Designing a minibinder against a Sulfobacillus PTS EIIA domain

The surface this binder covers is made mostly of helices and their adjoining loops, with alanine, valine and methionine side chains in the middle and glutamates toward the edges. It belongs to a PTS EIIA type-4 domain-containing protein from Sulfobacillus, and the binder is a helical protein of 63 residues.

Target sequence: MTGILLVSHSKQLAEGLAQLLHGVAGEDLLIETVGGMKTLGVDATMVLEGVDDLTDLGCTTILIFGDLGSAFLAAETARDLMQGSVDIRVVDAPFVEGSLAACMVLSMGSSAEEAITAAEEAYQIRKR

Starting binder: MDQERLERLARRVRTAYENGMSPSEVAHFMIKLLGTDPEAAEVFSARGADPDVLREFRRLVRQ

Co-folded model of the target and the binder:
Amino acid sequence: MTGILLVSHSKQLAEGLAQLLHGVAGEDLLIETVGGMKTLGVDATMVLEGVDDLTDLGCTTILIFGDLGSAFLAAETARDLMQGSVDIRVVDAPFVEGSLAACMVLSMGSSAEEAITAAEEAYQIRKR
Amino acid sequence: MDQERLERLARRVRTAYENGMSPSEVAHFMIKLLGTDPEAAEVFSARGADPDVLREFRRLVRQ
Repeated sequence: MTGILLVSHSKQLAEGLAQLLHGVAGEDLLIETVGGMKTLGVDATMVLEGVDDLTDLGCTTILIFGDLGSAFLAAETARDLMQGSVDIRVVDAPFVEGSLAACMVLSMGSSAEEAITAAEEAYQIRKR
Repeated sequence: MDQERLERLARRVRTAYENGMSPSEVAHFMIKLLGTDPEAAEVFSARGADPDVLREFRRLVRQ
């Protein structure tokens, strides 16, 4: 089962995005949020706690999205600390458009790999 | 829930798959619909879509 972890400097931003994603993908998609970035060590620990919450709910693959570079760095650090014990994918995608595309793919029953592809492709799609 | 509208939207998505669109292409097609099609916006509204409507939509797409 694939879970979503949203990592942001702003907890409120991450929670707002989670609400949007649930509105598109339904409540059965497991989404956790991490926010209030401080130092890399504290940030990575908060990401690990979000990973633990999702794995406790039965997730075996976790897709992590970050809004800014420090959120991405914290997610990469947490992944490395887990040393492969959980399938953690830090997805280099736009925070909103990428996570939205991933969730749509997952909600239709497609794989985590296809969700990652859809998310990454969001960099290529302009609003105009 | 207006079942006819839901079936029309589901059929558009199912047709996209049948025409050979990848899951990624379908996802981006649906995101575009969210911004341009009132029926899609009603199903996928940022204002909180009805969970029962979303569940039925997914069922119709998969059938």

All structures and outcomes here come from computer prediction, and none from measurement. Each variant makes one or two swaps in the incumbent, the best binder so far, and is compared with it.

1. Problem: In the binder's second helix, Pro23 rests on target Ser110 and Glu114, while Ser24 lies against target Ala118 and hydrogen-bonds to Glu121. What do P23K and S24F do together? Solution: The variant ranks lower and has no dependable binding pose. Both side chains grow, so crowding is plausible, though neither swap can be singled out.

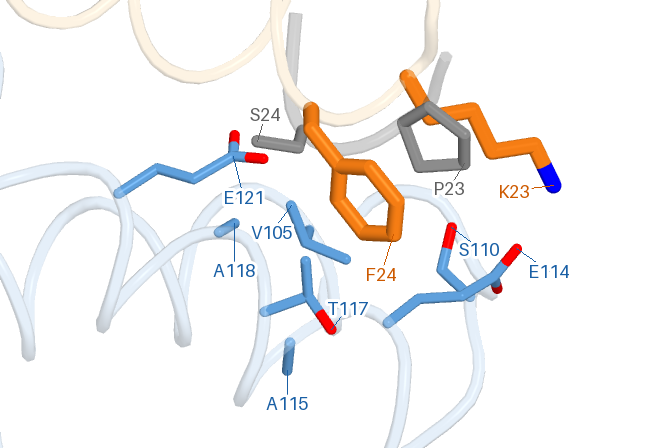
P23K and S24F near target Ser110, Glu114, Ala118 and Glu121, with old side chains gray, new ones orange and target residues blue. These views use one predicted model apiece and draw its polar contacts as dashes; a bond that most other predictions lack is treated as absent in the text.

2. Problem: In the third helix, binder Val43 grazes target Gly23 and binder Phe44 leans on target Val24. How does a variant with V43S and F44L compare? Solution: It is a poorer predicted binder, and its placement is uncertain. The pair removes nonpolar surface, which may weaken the packing here.

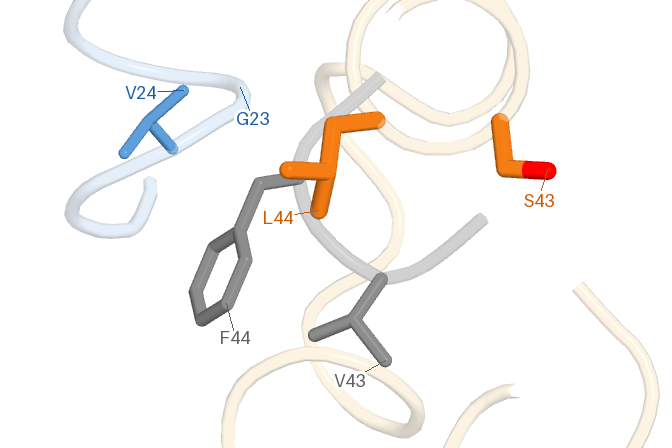
V43S and F44L beside target Gly23 and Val24.

3. Problem: Binder His28, in the second helix, hydrogen-bonds to the backbone of target Ala118 and lies against Ala122 and Ile125. What follows from H28R? Solution: Predicted affinity decreases, and no clear pose emerges. A long, charged arginine probably cannot reproduce the way the compact ring combines packing with a hydrogen bond.

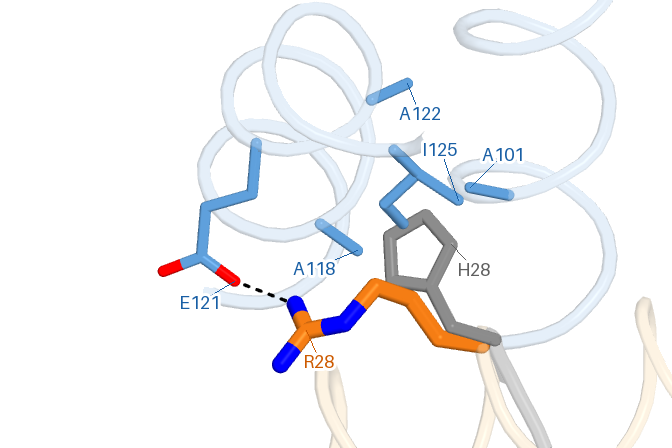
H28R among target Ala118, Glu121, Ala122 and Ile125.

4. Problem: Binder Tyr17, in the first helix, only brushes target Met108. What is the effect of Y17W? Solution: This variant ranks lower, with no reliable docking. The larger ring may fit poorly, but so faint an original contact explains little.

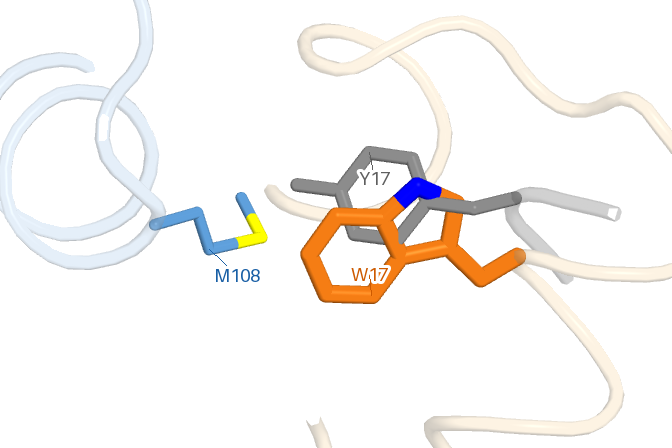
Y17W near target Met108.

5. Problem: Binder Met30 sits in the second helix against target Met104. How does M30R fare? Solution: Predicted affinity increases greatly, and the variant becomes the incumbent. Arg30 keeps the Met104 contact and adds a hydrogen bond to the backbone of target Val24. Binder Pro51, Leu54 and Arg58 gain packing on target Glu27, Ala25 and Met108 respectively, although Arg58 loses its bond to the Ala25 backbone. Arginine likely suits the site because its stem packs much like methionine while its tip can reach a backbone oxygen.

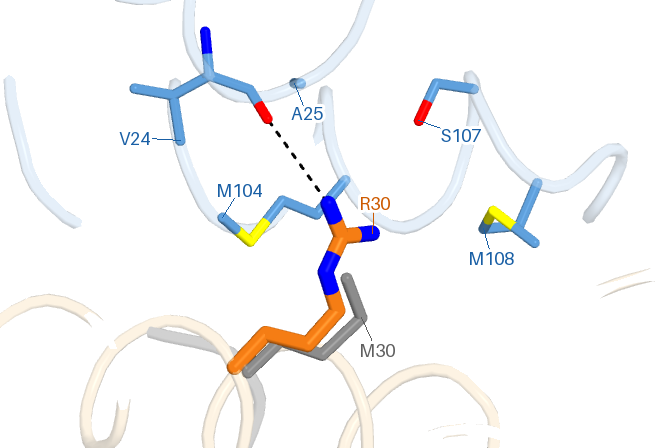
M30R with target Val24, Ala25, Met104, Ser107 and Met108.

6. Problem: In the third helix, binder Phe44 contacts target Val24 and binder Ala49 contacts target Gly23. What comes of F44V with A49L? Solution: The result is a much poorer predicted binder. Val44 hardly reaches the target's Val24, and Leu49 finds no lasting partner. Binder Pro23 and Ala27 also lose their packing on target Glu114 and Ala101. Shrinking one side chain while enlarging the other may unsettle the whole binder's fit.

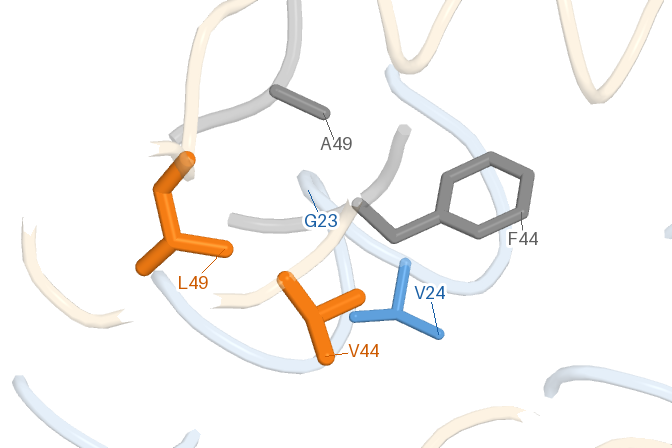
F44V and A49L beside target Gly23 and Val24.

7. Problem: Binder Arg30 bonds to the backbone of target Val24 and lies along Met104. What happens with R30H? Solution: The variant ranks far lower and has no trustworthy pose. Histidine can form hydrogen bonds, but its short, stiff ring probably cannot follow the path of a flexible chain.

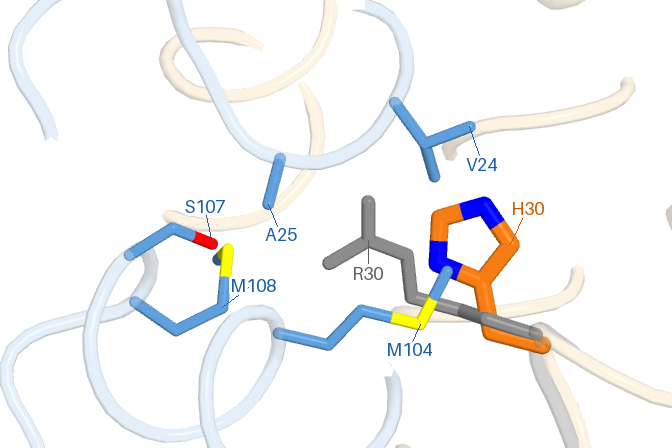
R30H with target Val24, Met104 and their neighbours.

8. Problem: Binder Gly48, in the third helix, has no steady partner, while binder Leu54, in the fourth, packs against target Val24, Ala25 and Gly26. What do G48A and L54N bring? Solution: Predicted affinity increases, and both swaps enter the incumbent. The binder shifts, so that Ala48 packs against target Val24 and Ala25 and forms a backbone-to-backbone hydrogen bond with Glu27, while Asn54 bonds to the backbone of target Ser107. Binder Arg30 now bonds to the target's Met104 backbone and touches Met108, and binder Arg47 bonds to the Ala25 backbone. Binder Pro23, Ala27 and Pro51 lose contact with target Ser110, Ala101 and Glu27 respectively. The new backbone bonds may outweigh those losses, but the credit belongs to the pair.

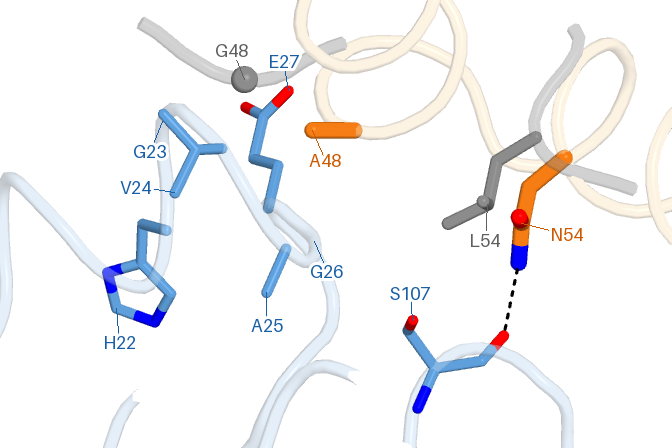
G48A and L54N near target Val24, Ala25, Glu27 and Ser107, with the old binder laid onto the new pose.

9. Problem: Binder Pro23 now rests on target Glu114. How does P23A compare? Solution: It gives a better predicted binder and is carried forward. Ala23 touches the same glutamate, so the contacts do not explain the gain. A small residue without proline's ring may let this end of the helix settle more easily.

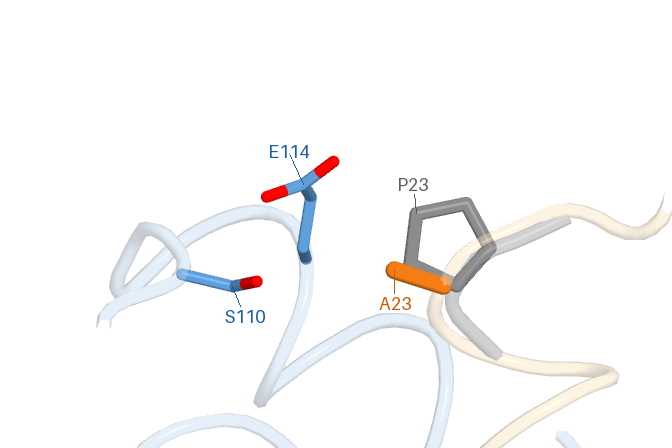
P23A near target Ser110 and Glu114.

10. Problem: Binder Pro51, in the fourth helix, makes no consistent target contact. What does P51G do? Solution: Predicted affinity decreases. The pose moves, and Gly51 just grazes target Glu27. Binder Ala46 meets target Leu20, and binder Asn54 bonds to the Gly23 backbone and touches Gly26. However, binder Ala23 leaves target Glu114, and binder Arg30 loses its Met104 bond and Met108 packing. Proline's rigidity may help hold the binder in register.

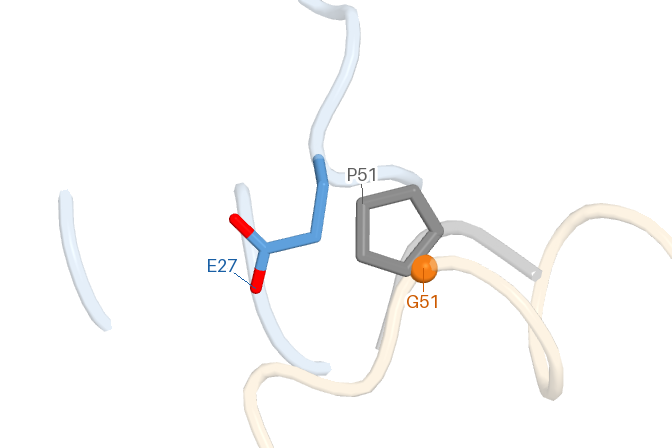
P51G near target Glu27, with the old binder laid onto the new pose.

11. Problem: In the incumbent's pose, binder Phe44 only skims target Val24. What is the outcome of F44I? Solution: The variant ranks higher and takes over as incumbent. Ile44 lightly touches target Val24 and Met104, binder Arg47 gains a bond to the target's Val24 backbone, and binder Pro51 packs against target Asp28. The benefit may be indirect, with isoleucine letting its neighbours seat better. Leucine and valine came with other swaps and in an earlier pose, so they are not clean comparisons.

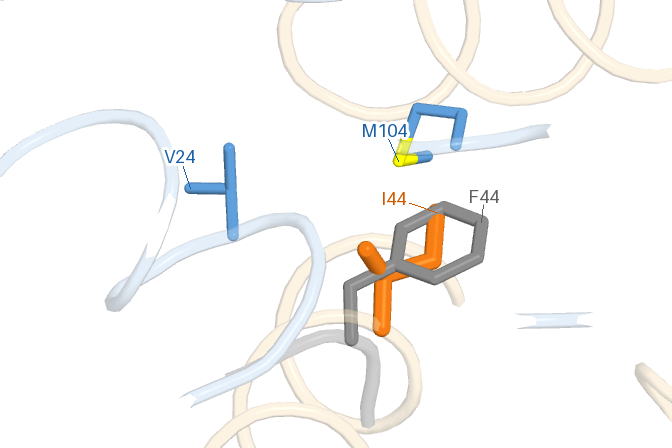
F44I with target Val24 and Met104.

12. Problem: Binder Phe57, in the fourth helix, presses against target Met108. What results from F57N? Solution: Predicted affinity decreases sharply, and the pose becomes unreliable. An aromatic ring is a good partner for methionine, and a small polar amide probably cannot replace that nonpolar cover.

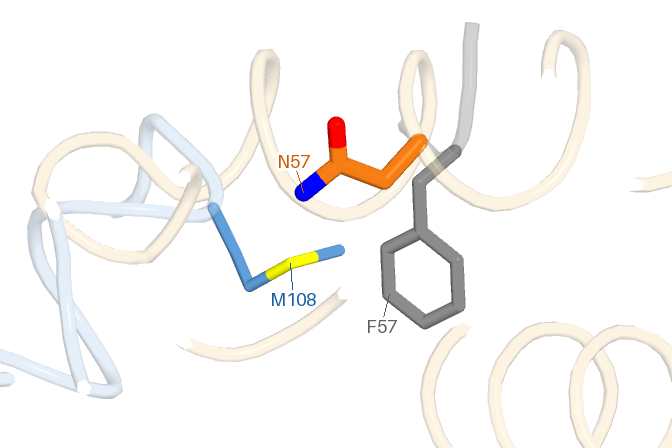
F57N near target Met108, with the variant laid onto the earlier design's pose.

13. Problem: Binder Ala49 is in faint contact with target Glu27, and binder Phe57 covers target Met108. How do A49S and F57R perform? Solution: Together they make a far poorer predicted binder with no settled pose. Losing the ring again is the likely cause, given F57N, though the serine may contribute.

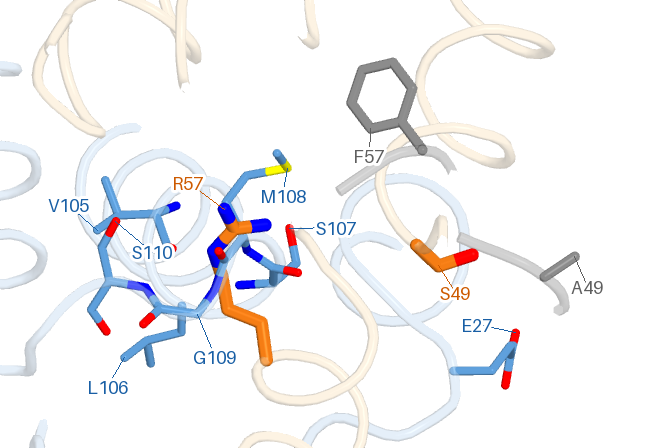
A49S and F57R near target Glu27, Ser107 and Met108, with the variant laid onto the earlier design's pose.

14. Problem: Binder Ile44 lightly touches target Val24 and Met104. In the same helix, binder Arg47 hydrogen-bonds to target Ser107 and to the backbones of Val24 and Ala25. What do I44M and R47A change? Solution: Predicted affinity is about the same, so the incumbent stays. Met44 keeps the light contacts, but Ala47 has no regular partner. Binder Arg30 stops packing on target Met104, and binder Arg58 loses a bond to the Met108 backbone. The bonds from Arg47 appear dispensable, unless methionine makes up for them.

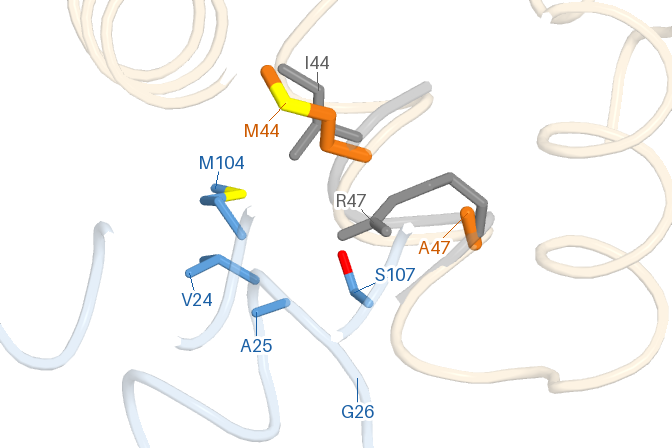
I44M and R47A with target Val24, Ala25, Met104 and Ser107.

15. Problem: Binder Ala23 touches target Glu114, while binder Ser24 packs against target Ala118 and bonds to Glu121. Where does A23G with S24A rank? Solution: It ranks roughly level with the incumbent and is not kept. The Gly23 backbone hydrogen-bonds to target Glu114, and Ala24 lies against target Thr117 and Ala118 without the Glu121 bond. Small size may matter more here than that particular bond.

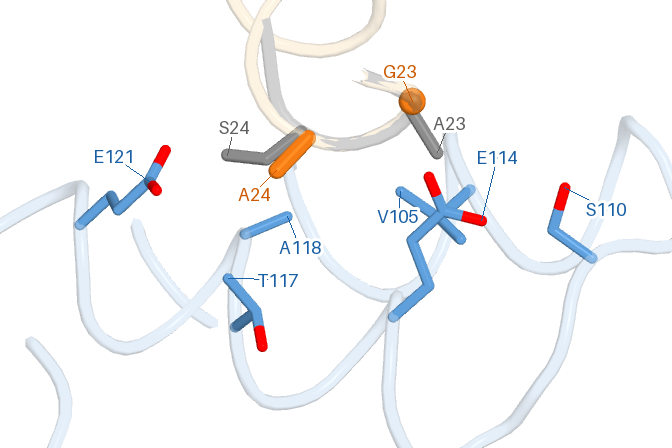
A23G and S24A near target Glu114, Thr117, Ala118 and Glu121.

16. Problem: Binder Ser24 still sits against target Ala118, bonded to Glu121. What does S24Y do alone? Solution: The variant ranks far lower, without a credible pose. Tyrosine keeps a hydroxyl, but its ring is probably too bulky where the helices meet. That fits both the decline with phenylalanine and the tolerance of alanine in the paired swaps.

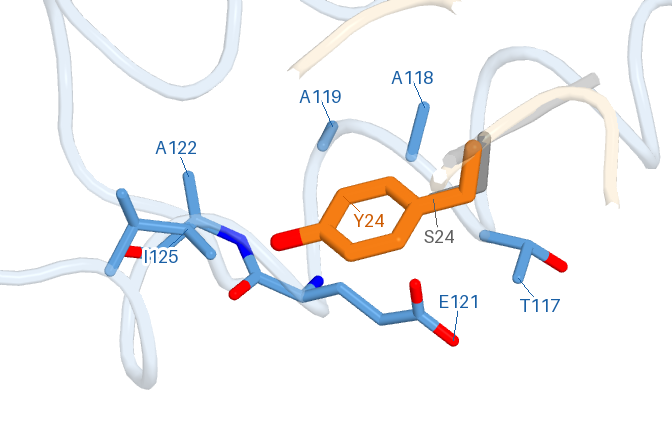
S24Y near target Thr117, Ala118 and Glu121, with the variant laid onto the earlier design's pose.

17. Problem: Binder His28 bonds to the backbone of target Ala118 and packs against Ala122 and Ile125. What is the effect of H28A? Solution: Predicted affinity decreases greatly. Ala28 retains only a faint touch on target Ile125. Since both a longer and a shorter residue do worse, the site seems to favor histidine's shape and bonding geometry.

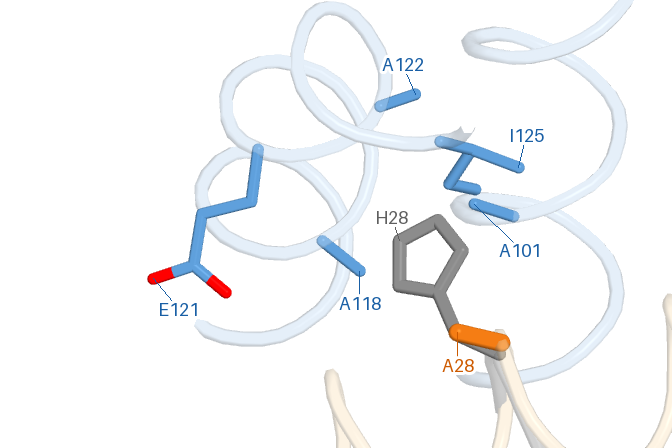
H28A among target Ala118, Ala122 and Ile125.

18. Problem: Binder Arg30 bonds to the backbone of target Met104 and packs against Met104 and Met108. How does R30Q fare? Solution: The predicted affinity barely moves, and arginine is retained. Gln30 only skims the two methionines, and binder Arg47 loses its bonds to target Val24, Ala25 and Ser107. The contacts do not explain this tolerance. A flexible chain with a polar tip may be enough in this later design, even without a charge.

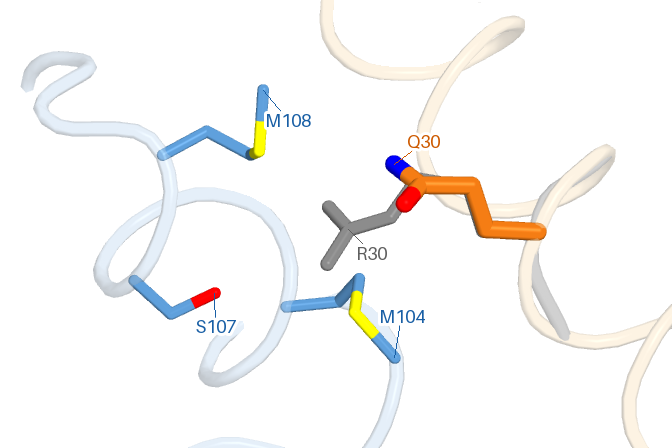
R30Q with target Met104, Ser107 and Met108.

19. Problem: Binder Asn54 hydrogen-bonds to the backbone of target Ser107. What follows from N54E? Solution: This is a much poorer predicted binder. Glu54 just brushes target Ala25 and Ser107. Binder Arg58 trades its bond to the Met108 backbone for one to the Ser107 backbone, and binder Pro51 leaves target Asp28. Glutamate cannot donate a hydrogen bond as asparagine does, and its negative charge probably sits badly near backbone oxygens.

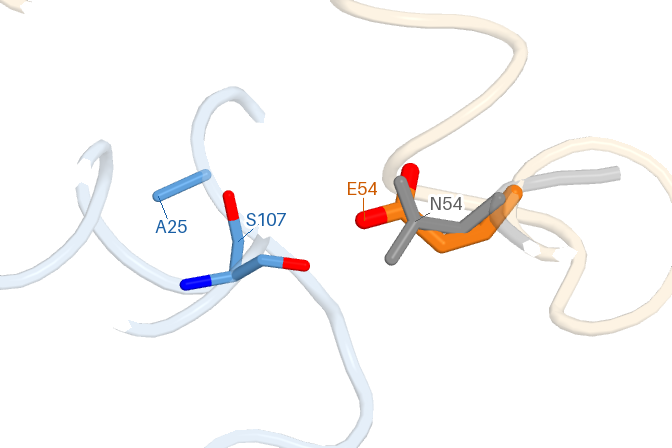
N54E near target Ala25 and Ser107.

The best design overall is variant 11, which carries P23A, M30R, F44I, G48A and L54N. It ranks far higher than the starting binder, and its interface is predicted with confidence.

Final binder: MDQERLERLARRVRTAYENGMSASEVAHFRIKLLGTDPEAAEVISARAADPDVNREFRRLVRQ

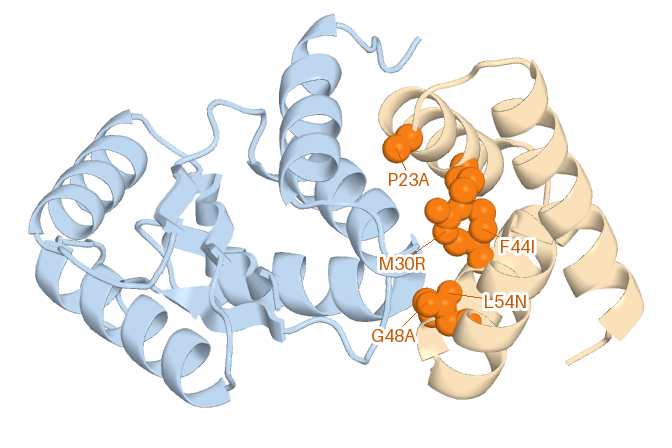
The final complex, with the target pale blue, the binder pale orange and side chains that differ from the start as orange spheres.

The predictions favor a binder that covers the target's two methionines and offers hydrogen bonds to the nearby backbone. Binder Phe57 supplies aromatic packing on target Met108, alongside binder Arg58 and Val61, while binder Ile31 covers target Leu100, Ala101 and Met104. Of these four, only Phe57 is tested, and polar replacements are best avoided there. Binder position 30 favors a flexible, polar-tipped side chain: arginine brings a large predicted gain over methionine, glutamine later matches it, and histidine does much worse.

Along the target helix from Glu114 to Ile125, the predictions favor histidine at binder position 28 and small residues at 23 and 24, with no aromatic ring at 24. Between the target's Val24 region and Ser107, they favor binder Ala48 and Asn54 as a pair, isoleucine over phenylalanine at 44, and proline over glycine at 51. Glutamate at binder position 54 and tryptophan at 17 both lower predicted affinity. Binder Arg47 looks well connected, yet variants that lose its bonds rank about the same, so a modelled hydrogen bond is not always a needed one.